# Sequence changes in a minibinder against an AMP-dependent synthetase/ligase domain-containing protein from Mycobacterium

Target, AMP-dependent synthetase/ligase domain-containing protein (the sequence may be one domain of it): MVETSISDLLCERASLQPNDTAFTFIDYERDWNGVAETLTWSQLYRRTVNAARALQHCGATGDRAVIMAPQGLDYIVAFLGALHAGQVAVPLGGVSDERVDSVLRDASPTVILTTSSAAETVAGYVKSQSGRPVPSVVEVDLLDLDTQAASGAGGQNRPELAYLQYTSGSTRQPAGVMGSQRNLLANFGQIMSDFCAEYGGSPRRTPPSCRGCRFITTWV

Starting binder, a minibinder of 66 residues: EEIVKIGDAEITDDGTVIISNGGDNKSILAFIAAILLALLAAKFKDDSEKFDKLADKIDKFLKSLQ

This is the structural model for those sequences.
Amino acid sequence: MVETSISDLLCERASLQPNDTAFTFIDYERDWNGVAETLTWSQLYRRTVNAARALQHCGATGDRAVIMAPQGLDYIVAFLGALHAGQVAVPLGGVSDERVDSVLRDASPTVILTTSSAAETVAGYVKSQSGRPVPSVVEVDLLDLDTQAASGAGGQNRPELAYLQYTSGSTRQPAGVMGSQRNLLANFGQIMSDFCAEYGGSPRRTPPSCRGCRFITTWV
Amino acid sequence: EEIVKIGDAEITDDGTVIISNGGDNKSILAFIAAILLALLAAKFKDDSEKFDKLADKIDKFLKSLQ
């Protein structure tokens, strides 16, 4: 094994501890005491693979997949599914993010991942876009994500650009905000590189900075 | 059971990541960071030296987001 991806880590956890809880989301908006929802590692992996297959029917490797959903387990599945499909995840801060219009215009996504509770709001933003390219709107919670027939083709393909982060709603970022996001992205890349070097064997060769990428690289 | 706190996320010593919408969680980047780093922590939970190093790196990283 030469390099470890997020999809590889997820697959490994689902194999080694399939019935252990991976994520618990506590929803305080439904109940002030919090309502807990859980996914085991096998459930998370299965849902991730099935979400990735749905995305691969809507777009190709390297396409942008914007995530406009409430925070929760479905958001986690959407994010990991995009990475597993080999698409570029473009996370937004929920469905009321004031940057939505400029991000949709700049990223030109082929798909928007959302939930049934947010789908009308997302459709409104898509309809307000000038021009004709219309991304597919995928409601993750309505997909048949628990099927055992799924197989994950996207987990073997890891494009160099894993996700894009927008902070200002424009194609230019203020210097202070970009520095903070670069620090976040560099720290992710360094942490992943350190883990891969310790356990993965061969170090991954880092490509030069991409001239068309304005926001991220996850490589060290 | 011990709980390691990373931003608004909590990671138990069995590798479970607990996330909620009750905190100051306006930064989706911090939410995604917690997810990604928790996957790494779950991988190394049985190696105490590597787990301690990872927890320290995650804590420093999340504090840099402040």
């Amino acid at each position: 094994m030469v390099e470890t991806s997020i999809s590889d880590l997820l697959c490994e956890r689902a194999s080694l501890q399939p019935n252990d809880t991976a994520f618990t989301f506590i929803d305080y908006e439904r109940d002030w005491n919090g309502v807990a929802e859980t996914l085991t590692w096998s459930q998370l992996y299965r849902r991730t693979v099935n979400a990735a297959r749905a995305l691969q029917h809507c777009g190709a490797t390297g396409d942008r997949a914007v995530i406009m959903a409430p925070q929760g387990l479905d958001y986690i599945v959407a994010f990991l599914g995009a990475l597993h499909a080999g698409q570029v995840a473009v996370p937004l801060g929920g469905v009321s993010d004031e940057r939505v219009d400029s991000v949709l215009r700049d990223a030109s996504p082929t798909v928007i991942l959302t939930t049934s509770s947010a789908a009308e709001t997302v459709a409104g933003y898509v309809k307000s876009q000038s021009g004709r390219p219309v991304p597919s709107v995928v409601e993750v919670d309505l997909l048949d994500l628990d099927t055992q027939a799924a197989s994950g083709a996207g987990g073997q393909n890891r494009p160099e650009l894993a996700y894009l982060q927008y902070t200002s709603g424009s194609t230019r970022q203020p210097a202070g905000v970009m520095g903070s996001q670069r620090n976040l992205l560099a720290n992710f890349g360094q942490i992943m590189s350190d883990f891969c070097a310790e356990y993965g064997g061969s170090p991954r060769r880092t490509p030069p900075s991409c001239r068309g990428c304005r926001f991220i690289t996850t490589w060290v | 059971e011990e709980i390691v706190k990373i931003g608004d996320a909590e990671i138990t010593d069995d590798g479970t990541v607990i996330i909620s919408n009750g905190g100051d969680n306006k930064s989706i980047l911090a939410f995604i960071a917690a997810i990604l780093l928790a996957l790494l922590a779950a991988k190394f939970k049985d190696d105490s030296e590597k787990f301690d190093k990872l927890a320290d790196k995650i804590d420093k990283f999340l504090k840099s987001l402040q």

Every structure, contact and outcome below is computed; none has been tested in the laboratory.

## 1. F44Y and L54F

After F44Y and L54F, the binder is predicted to show parity in affinity with the parent sequence, here the starting binder. Phe44 lies on the first helix and packs against the target's Phe195 and Tyr199; Leu54, on the second helix, also meets Phe195. The whole pose shifts, and neither Tyr44 nor Phe54 keeps a steady target contact. The contacts do not explain why the ranking holds despite this. Neither change is carried forward.

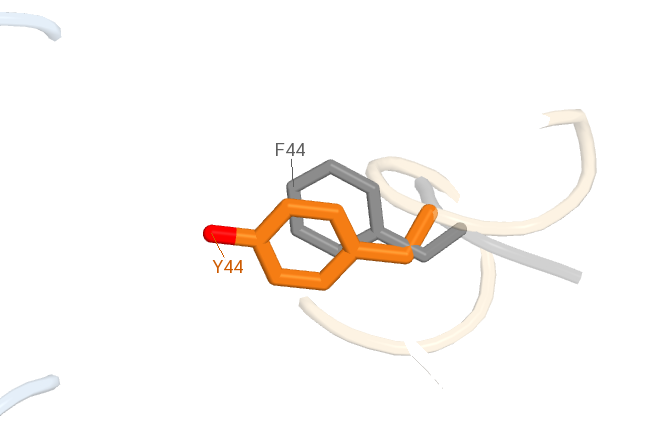
F44Y, with the old binder laid onto the new pose; no target residue is close enough to be drawn. These views use one predicted model apiece and draw its polar contacts as dashes; the text counts only contacts that most of the models share.

## 2. S20M and N25L

Predicted consequence of S20M and N25L: weakened binding. Ser20 sits on the binder's third strand, against the target's Ile26 and Tyr28. Asn25, in the loop that follows, has no steady target contact. The model does not place the changed binder reliably, so new contacts cannot be read. Methionine is much longer than serine and may crowd this close strand pairing, though the two changes are not separated. The parent sequence stays as it was.

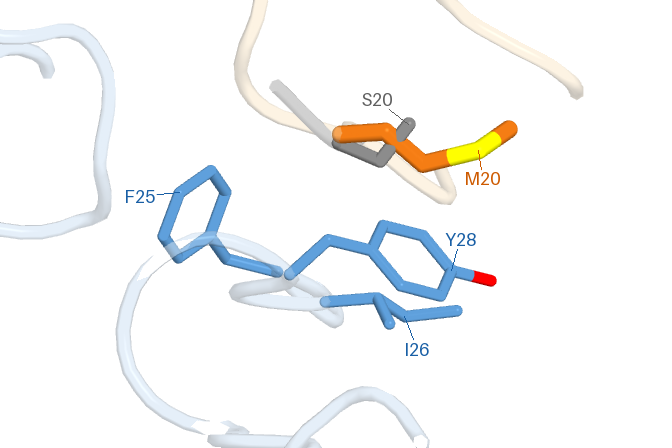
S20M beside the target's Phe25, Ile26 and Tyr28.

## 3. N21R, K45H, D47V and K50F

Once N21R, K45H, D47V and K50F are introduced, the modelled interaction between binder and target weakens. Asn21, in the loop after the third strand, hydrogen-bonds to the target's Asp27 and to the backbone of Tyr28. Lys50, on the second helix, hydrogen-bonds to the target's Tyr199. Lys45 and Asp47 make only slight contact. The new placement is again unreliable. One plausible cost is the loss of polar groups that were already paired, since phenylalanine cannot replace the hydrogen bond of Lys50. All four changes are dropped.

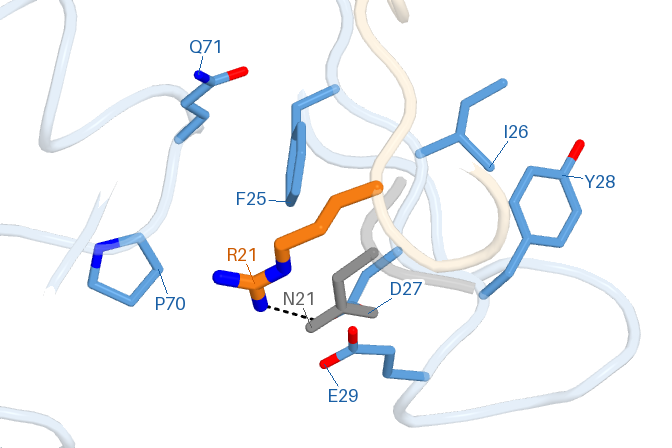
N21R, with the target's Phe25, Ile26, Asp27, Tyr28, Glu29, Pro70 and Gln71.

## 4. D8N

After D8N, the binder is predicted to show a gain in affinity over the parent sequence. Residue 8 is in a loop and has no steady target contact as either aspartate or asparagine. Elsewhere, the binder's Leu39 now packs on the target's Leu9 and its Ile58 on Phe188, while Ala42 loses Trp41. Any benefit is therefore indirect, and the contacts do not show how removing this negative charge brings it about. D8N joins the parent sequence.

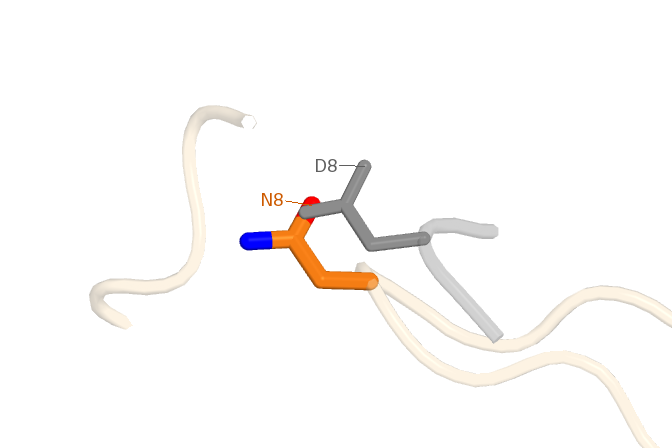
D8N; no target residue is close enough to be drawn.

## 5. I18T and L40Y

Predicted consequence of I18T and L40Y: strongly improved binding, a large step. On the third strand, Ile18 packs on the target's Ile26; Thr18 reaches both Thr24 and Ile26. On the first helix, Leu40 only grazes Leu9, whereas Tyr40 packs on Leu9 and Met192. The larger aromatic side chain probably covers more of this nonpolar patch. The pose also shifts, bringing the binder's Glu2 onto the target's Arg211, so the gain cannot be assigned to one change. Both are kept.

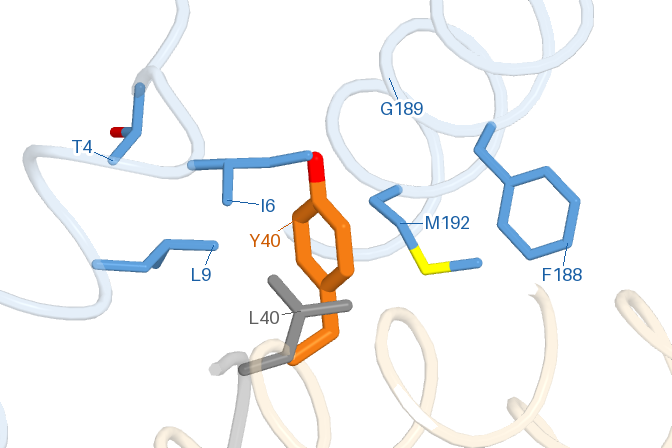
L40Y, with the target's Thr4, Ile6, Leu9, Phe188, Gly189 and Met192.

## 6. E2V, G22D, A38G and I58T

Once E2V, G22D, A38G and I58T are introduced, the interaction is predicted to strengthen again. Val2 gives up the contact of Glu2 with the target's Arg211, and Gly38, on the first helix, loses Ala38's packing on Phe23. In the loop after the third strand, Asp22 packs on Tyr28, which Gly22 hardly touched. Thr58, on the second helix, stays against Phe188 as Ile58 did. The side chain gained at position 22 may help, but the four changes are not separated. All four enter the parent sequence.

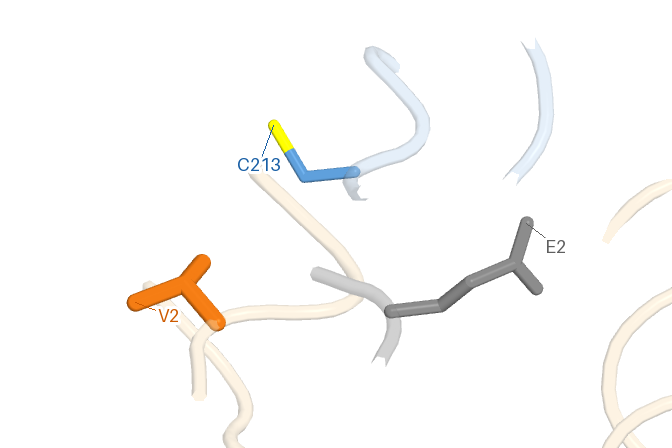
E2V, with the old binder laid onto the new pose, beside the target's Cys213.

## 7. V17I and I28Q

After V17I and I28Q, the binder is predicted to show a loss in affinity relative to the parent sequence. Val17, on the third strand, pairs through its backbone with the target's Ala22 and Thr24 and packs on Phe23; Ile17 does the same. Ile28, at the start of the first helix, packs on Tyr75, Pro91, Leu92 and Gly93. Gln28 gains a hydrogen bond to Tyr75 but loses Pro91. A polar side chain may suit this largely nonpolar site less well, though V17I could equally be responsible. Neither change is kept.

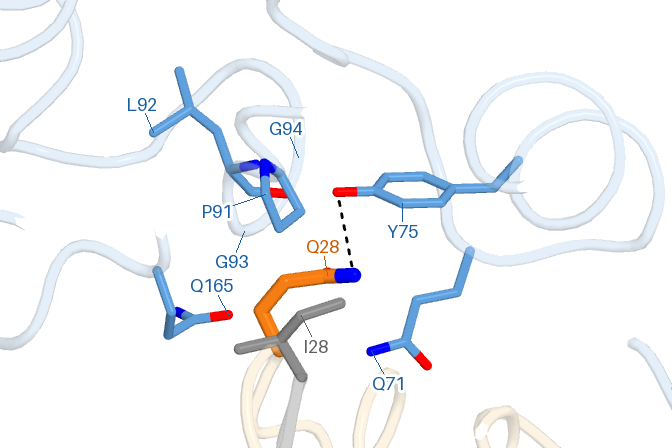
I28Q, with the target's Gln71, Tyr75, Pro91, Leu92, Gly93, Gly94 and Gln165.

## 8. V17I

Predicted consequence of V17I alone: much weaker binding. Ile17 keeps the backbone pairing with the target's Ala22 and Thr24 and the packing on Phe23. Losses appear elsewhere: the binder's Val4 leaves Ile216, Thr16 loses its hydrogen bond to the backbone of Thr21, and Leu39 leaves Leu10. Isoleucine is only slightly larger than valine, so the extra bulk may disturb neighboring contacts, but its own contacts do not show this. The parent sequence keeps Val17.

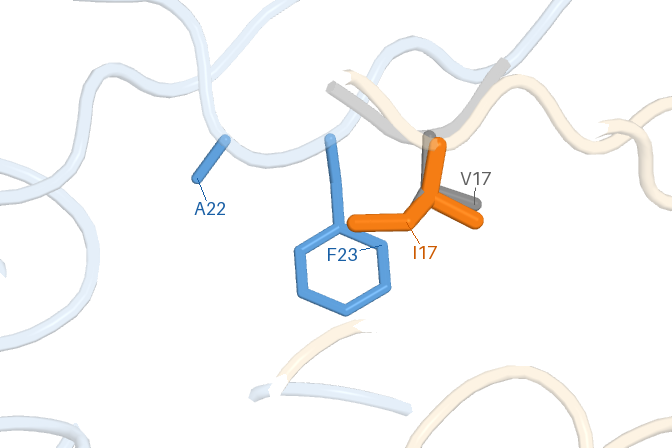
V17I beside the target's Ala22 and Phe23.

## 9. L36N, F44P, K57S and L62N

Once L36N, F44P, K57S and L62N are introduced, the interaction is predicted to weaken greatly. On the first helix, Leu36 packs on the target's Ile6 and Phe188; Asn36 loses Ile6 and meets Leu184 instead. Phe44 packs on Phe195 and Cys196, which Pro44 leaves. On the second helix, Lys57 and Leu62 pack on Ile191 and Trp219, but Ser57 and Asn62 hold no steady contact. Replacing nonpolar side chains with polar ones at a greasy surface is a likely cost, shared among changes that are not separated. All are dropped.

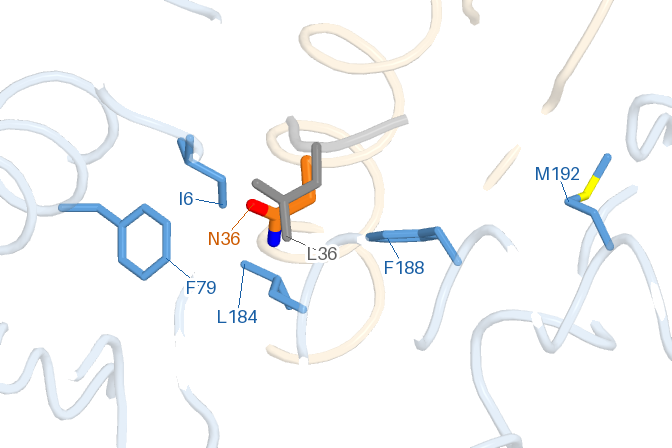
L36N, with the target's Ile6, Phe79, Leu184, Phe188 and Met192.

## 10. V17I and D22N

After V17I and D22N, the binder is predicted to show a loss in affinity relative to the parent sequence. Ile17 again repeats valine's contacts with the target's Ala22, Phe23 and Thr24. Asn22, in the loop, still packs on Tyr28 as Asp22 did. The hydrogen bond from Thr16 to the backbone of Thr21 disappears, as it does with V17I alone. That change is therefore enough to account for a loss, and the effect of D22N remains unknown. Neither is carried forward.

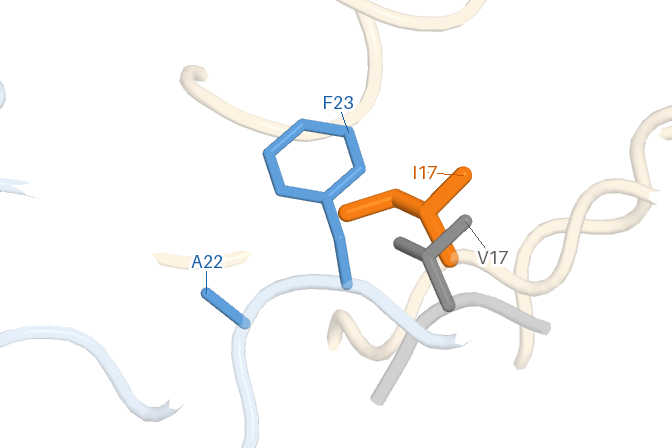
V17I beside the target's Ala22 and Phe23.

## 11. V4E, V17I, N25D and Y40F

Predicted consequence of V4E, V17I, N25D and Y40F: much weaker binding. On the first strand, Val4 packs on the target's Ile216, while Glu4 has no steady contact; a charged side chain is a poor match for that nonpolar neighbor. Ile17 and Phe40 keep their predecessors' contacts, the latter with Leu9 and Met192. Residue 25 has little contact in either form. The salt bridge between the binder's Asp52 and the target's Arg214 is also lost. V17I is costly by itself, so the other three cannot be judged. The parent sequence is unchanged.

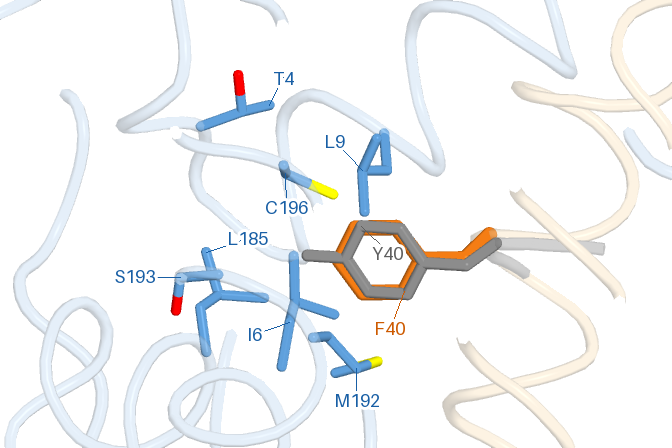
Y40F, with the target's Thr4, Ile6, Leu9, Leu185, Met192, Ser193 and Cys196.

## 12. K5R, S20T, D22I and N25V

Once K5R, S20T, D22I and N25V are introduced, the interaction is predicted to weaken. On the first strand, Arg5 keeps Lys5's packing on the target's Phe215, adds Cys213, and pairs through its backbone with Arg214 and Ile216. Thr20 still packs on Ile26 and Tyr28, and Ile22 still packs on Tyr28. Residue 25 makes only slight contact in either form. The losses lie elsewhere, including the packing of the binder's Ile6 on Trp219 and a backbone pairing between Asn21 and Ile26. Local contacts do not identify a culprit, and no change is kept.

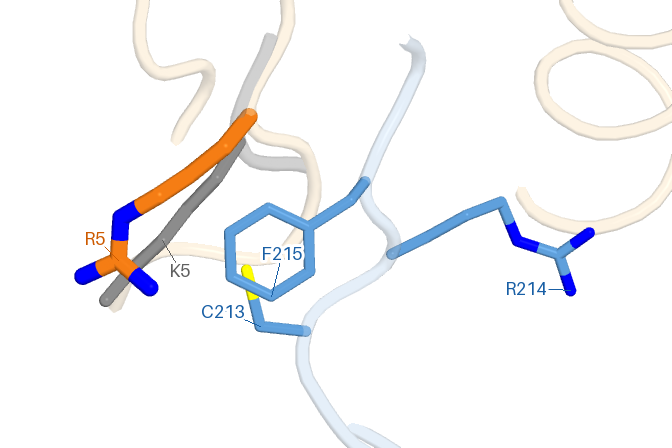
K5R, with the target's Cys213, Arg214 and Phe215.

## 13. V17A and D56V

After V17A and D56V, the binder is predicted to show a loss in affinity relative to the parent sequence. Ala17 retains the backbone pairing with the target's Ala22 and Thr24 and still packs on Phe23. On the second helix, Asp56 forms a salt bridge with Arg214; Val56 cannot, and only brushes Ile216. Losing that opposite charge is a likely cost, but the smaller side chain at position 17 may contribute. Both changes are dropped.

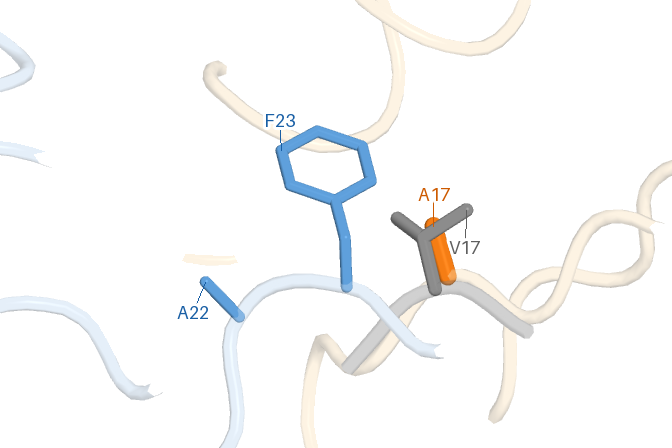
V17A beside the target's Ala22 and Phe23.

## 14. E10S

Predicted consequence of E10S: weakened binding. Residue 10 lies on the binder's second strand and has no steady target contact as either glutamate or serine. The one recorded difference is distant: Phe31, on the first helix, no longer packs on the target's Ile76. The contacts do not explain how the change leads there. The parent sequence keeps Glu10.

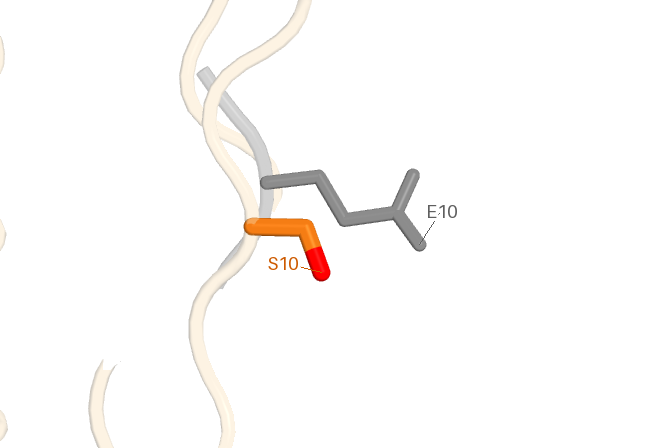
E10S; no target residue is close enough to be drawn.

## 15. S20V and A30M

Once S20V and A30M are introduced, the interaction is predicted to weaken. Val20, on the third strand, keeps Tyr28 of the target but loses Ile26. On the first helix, Ala30 packs on Trp219, whereas the longer Met30 scarcely reaches it. Nearby, the binder's Lys26 loses its salt bridge with Glu29, and Asp22 leaves Tyr28. The disturbed loop, with an opposite-charge pair gone, may explain the loss, but the changes are not separated. Neither is kept.

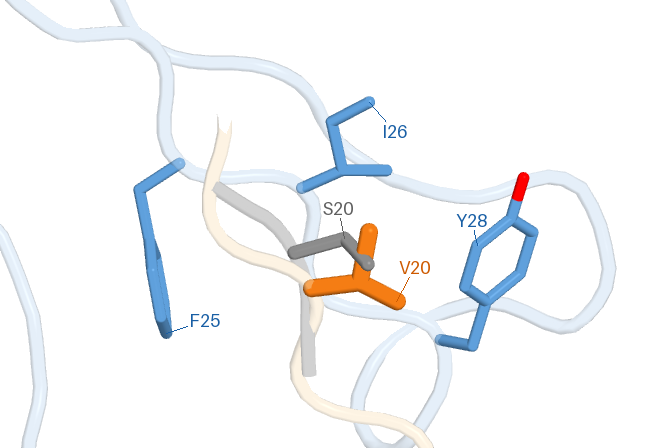
S20V, with the target's Phe25, Ile26 and Tyr28.

## The overall best sequence

The best design is the parent sequence set in the sixth round. It carries D8N, I18T, L40Y, E2V, G22D, A38G and I58T, and is predicted to bind far more strongly than the starting binder.

Final binder: EVIVKIGNAEITDDGTVTISNDGDNKSILAFIAAILLGLYAAKFKDDSEKFDKLADKTDKFLKSLQ

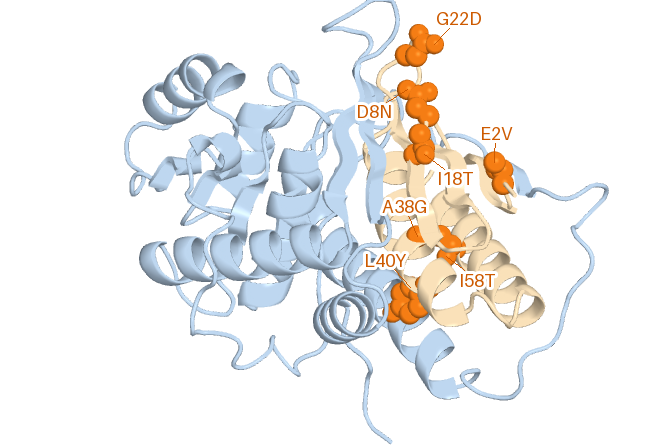
The whole final complex, with the target pale blue, the binder pale orange, and the side chains that differ from the start as orange spheres.

## What this target wants from a binder

The predictions favor a binder strand paired with the target's 22–26 stretch. Position 17 should stay valine: isoleucine alone is predicted to be costly, while alanine fares badly only alongside D56V. Threonine at 18 belongs to a strongly favored pair of changes. Serine at 20 is the safest choice, since methionine, threonine and valine all appear in weaker combinations. Asn21 supplies polar contacts to Asp27 and Tyr28.

The first helix needs a nonpolar face: Ile28, Phe31, Ile32, Ile35, Leu36 and Leu39 meet target residues such as Tyr75, Ile76, Phe79, Phe23 and Ile6. Tyr40 covers Leu9 and Met192. On the second helix, Leu54, Phe61 and Leu62 extend this packing, while Asp52 and Asp56 offer negative charge to Arg214.

The predictions advise against polar side chains on the nonpolar faces and against losing the acids near Arg214, though the evidence for both comes from combined changes. Positions without contact also matter: D8N helps and E10S hurts, each alone, so the lack of a contact does not make a position free to change.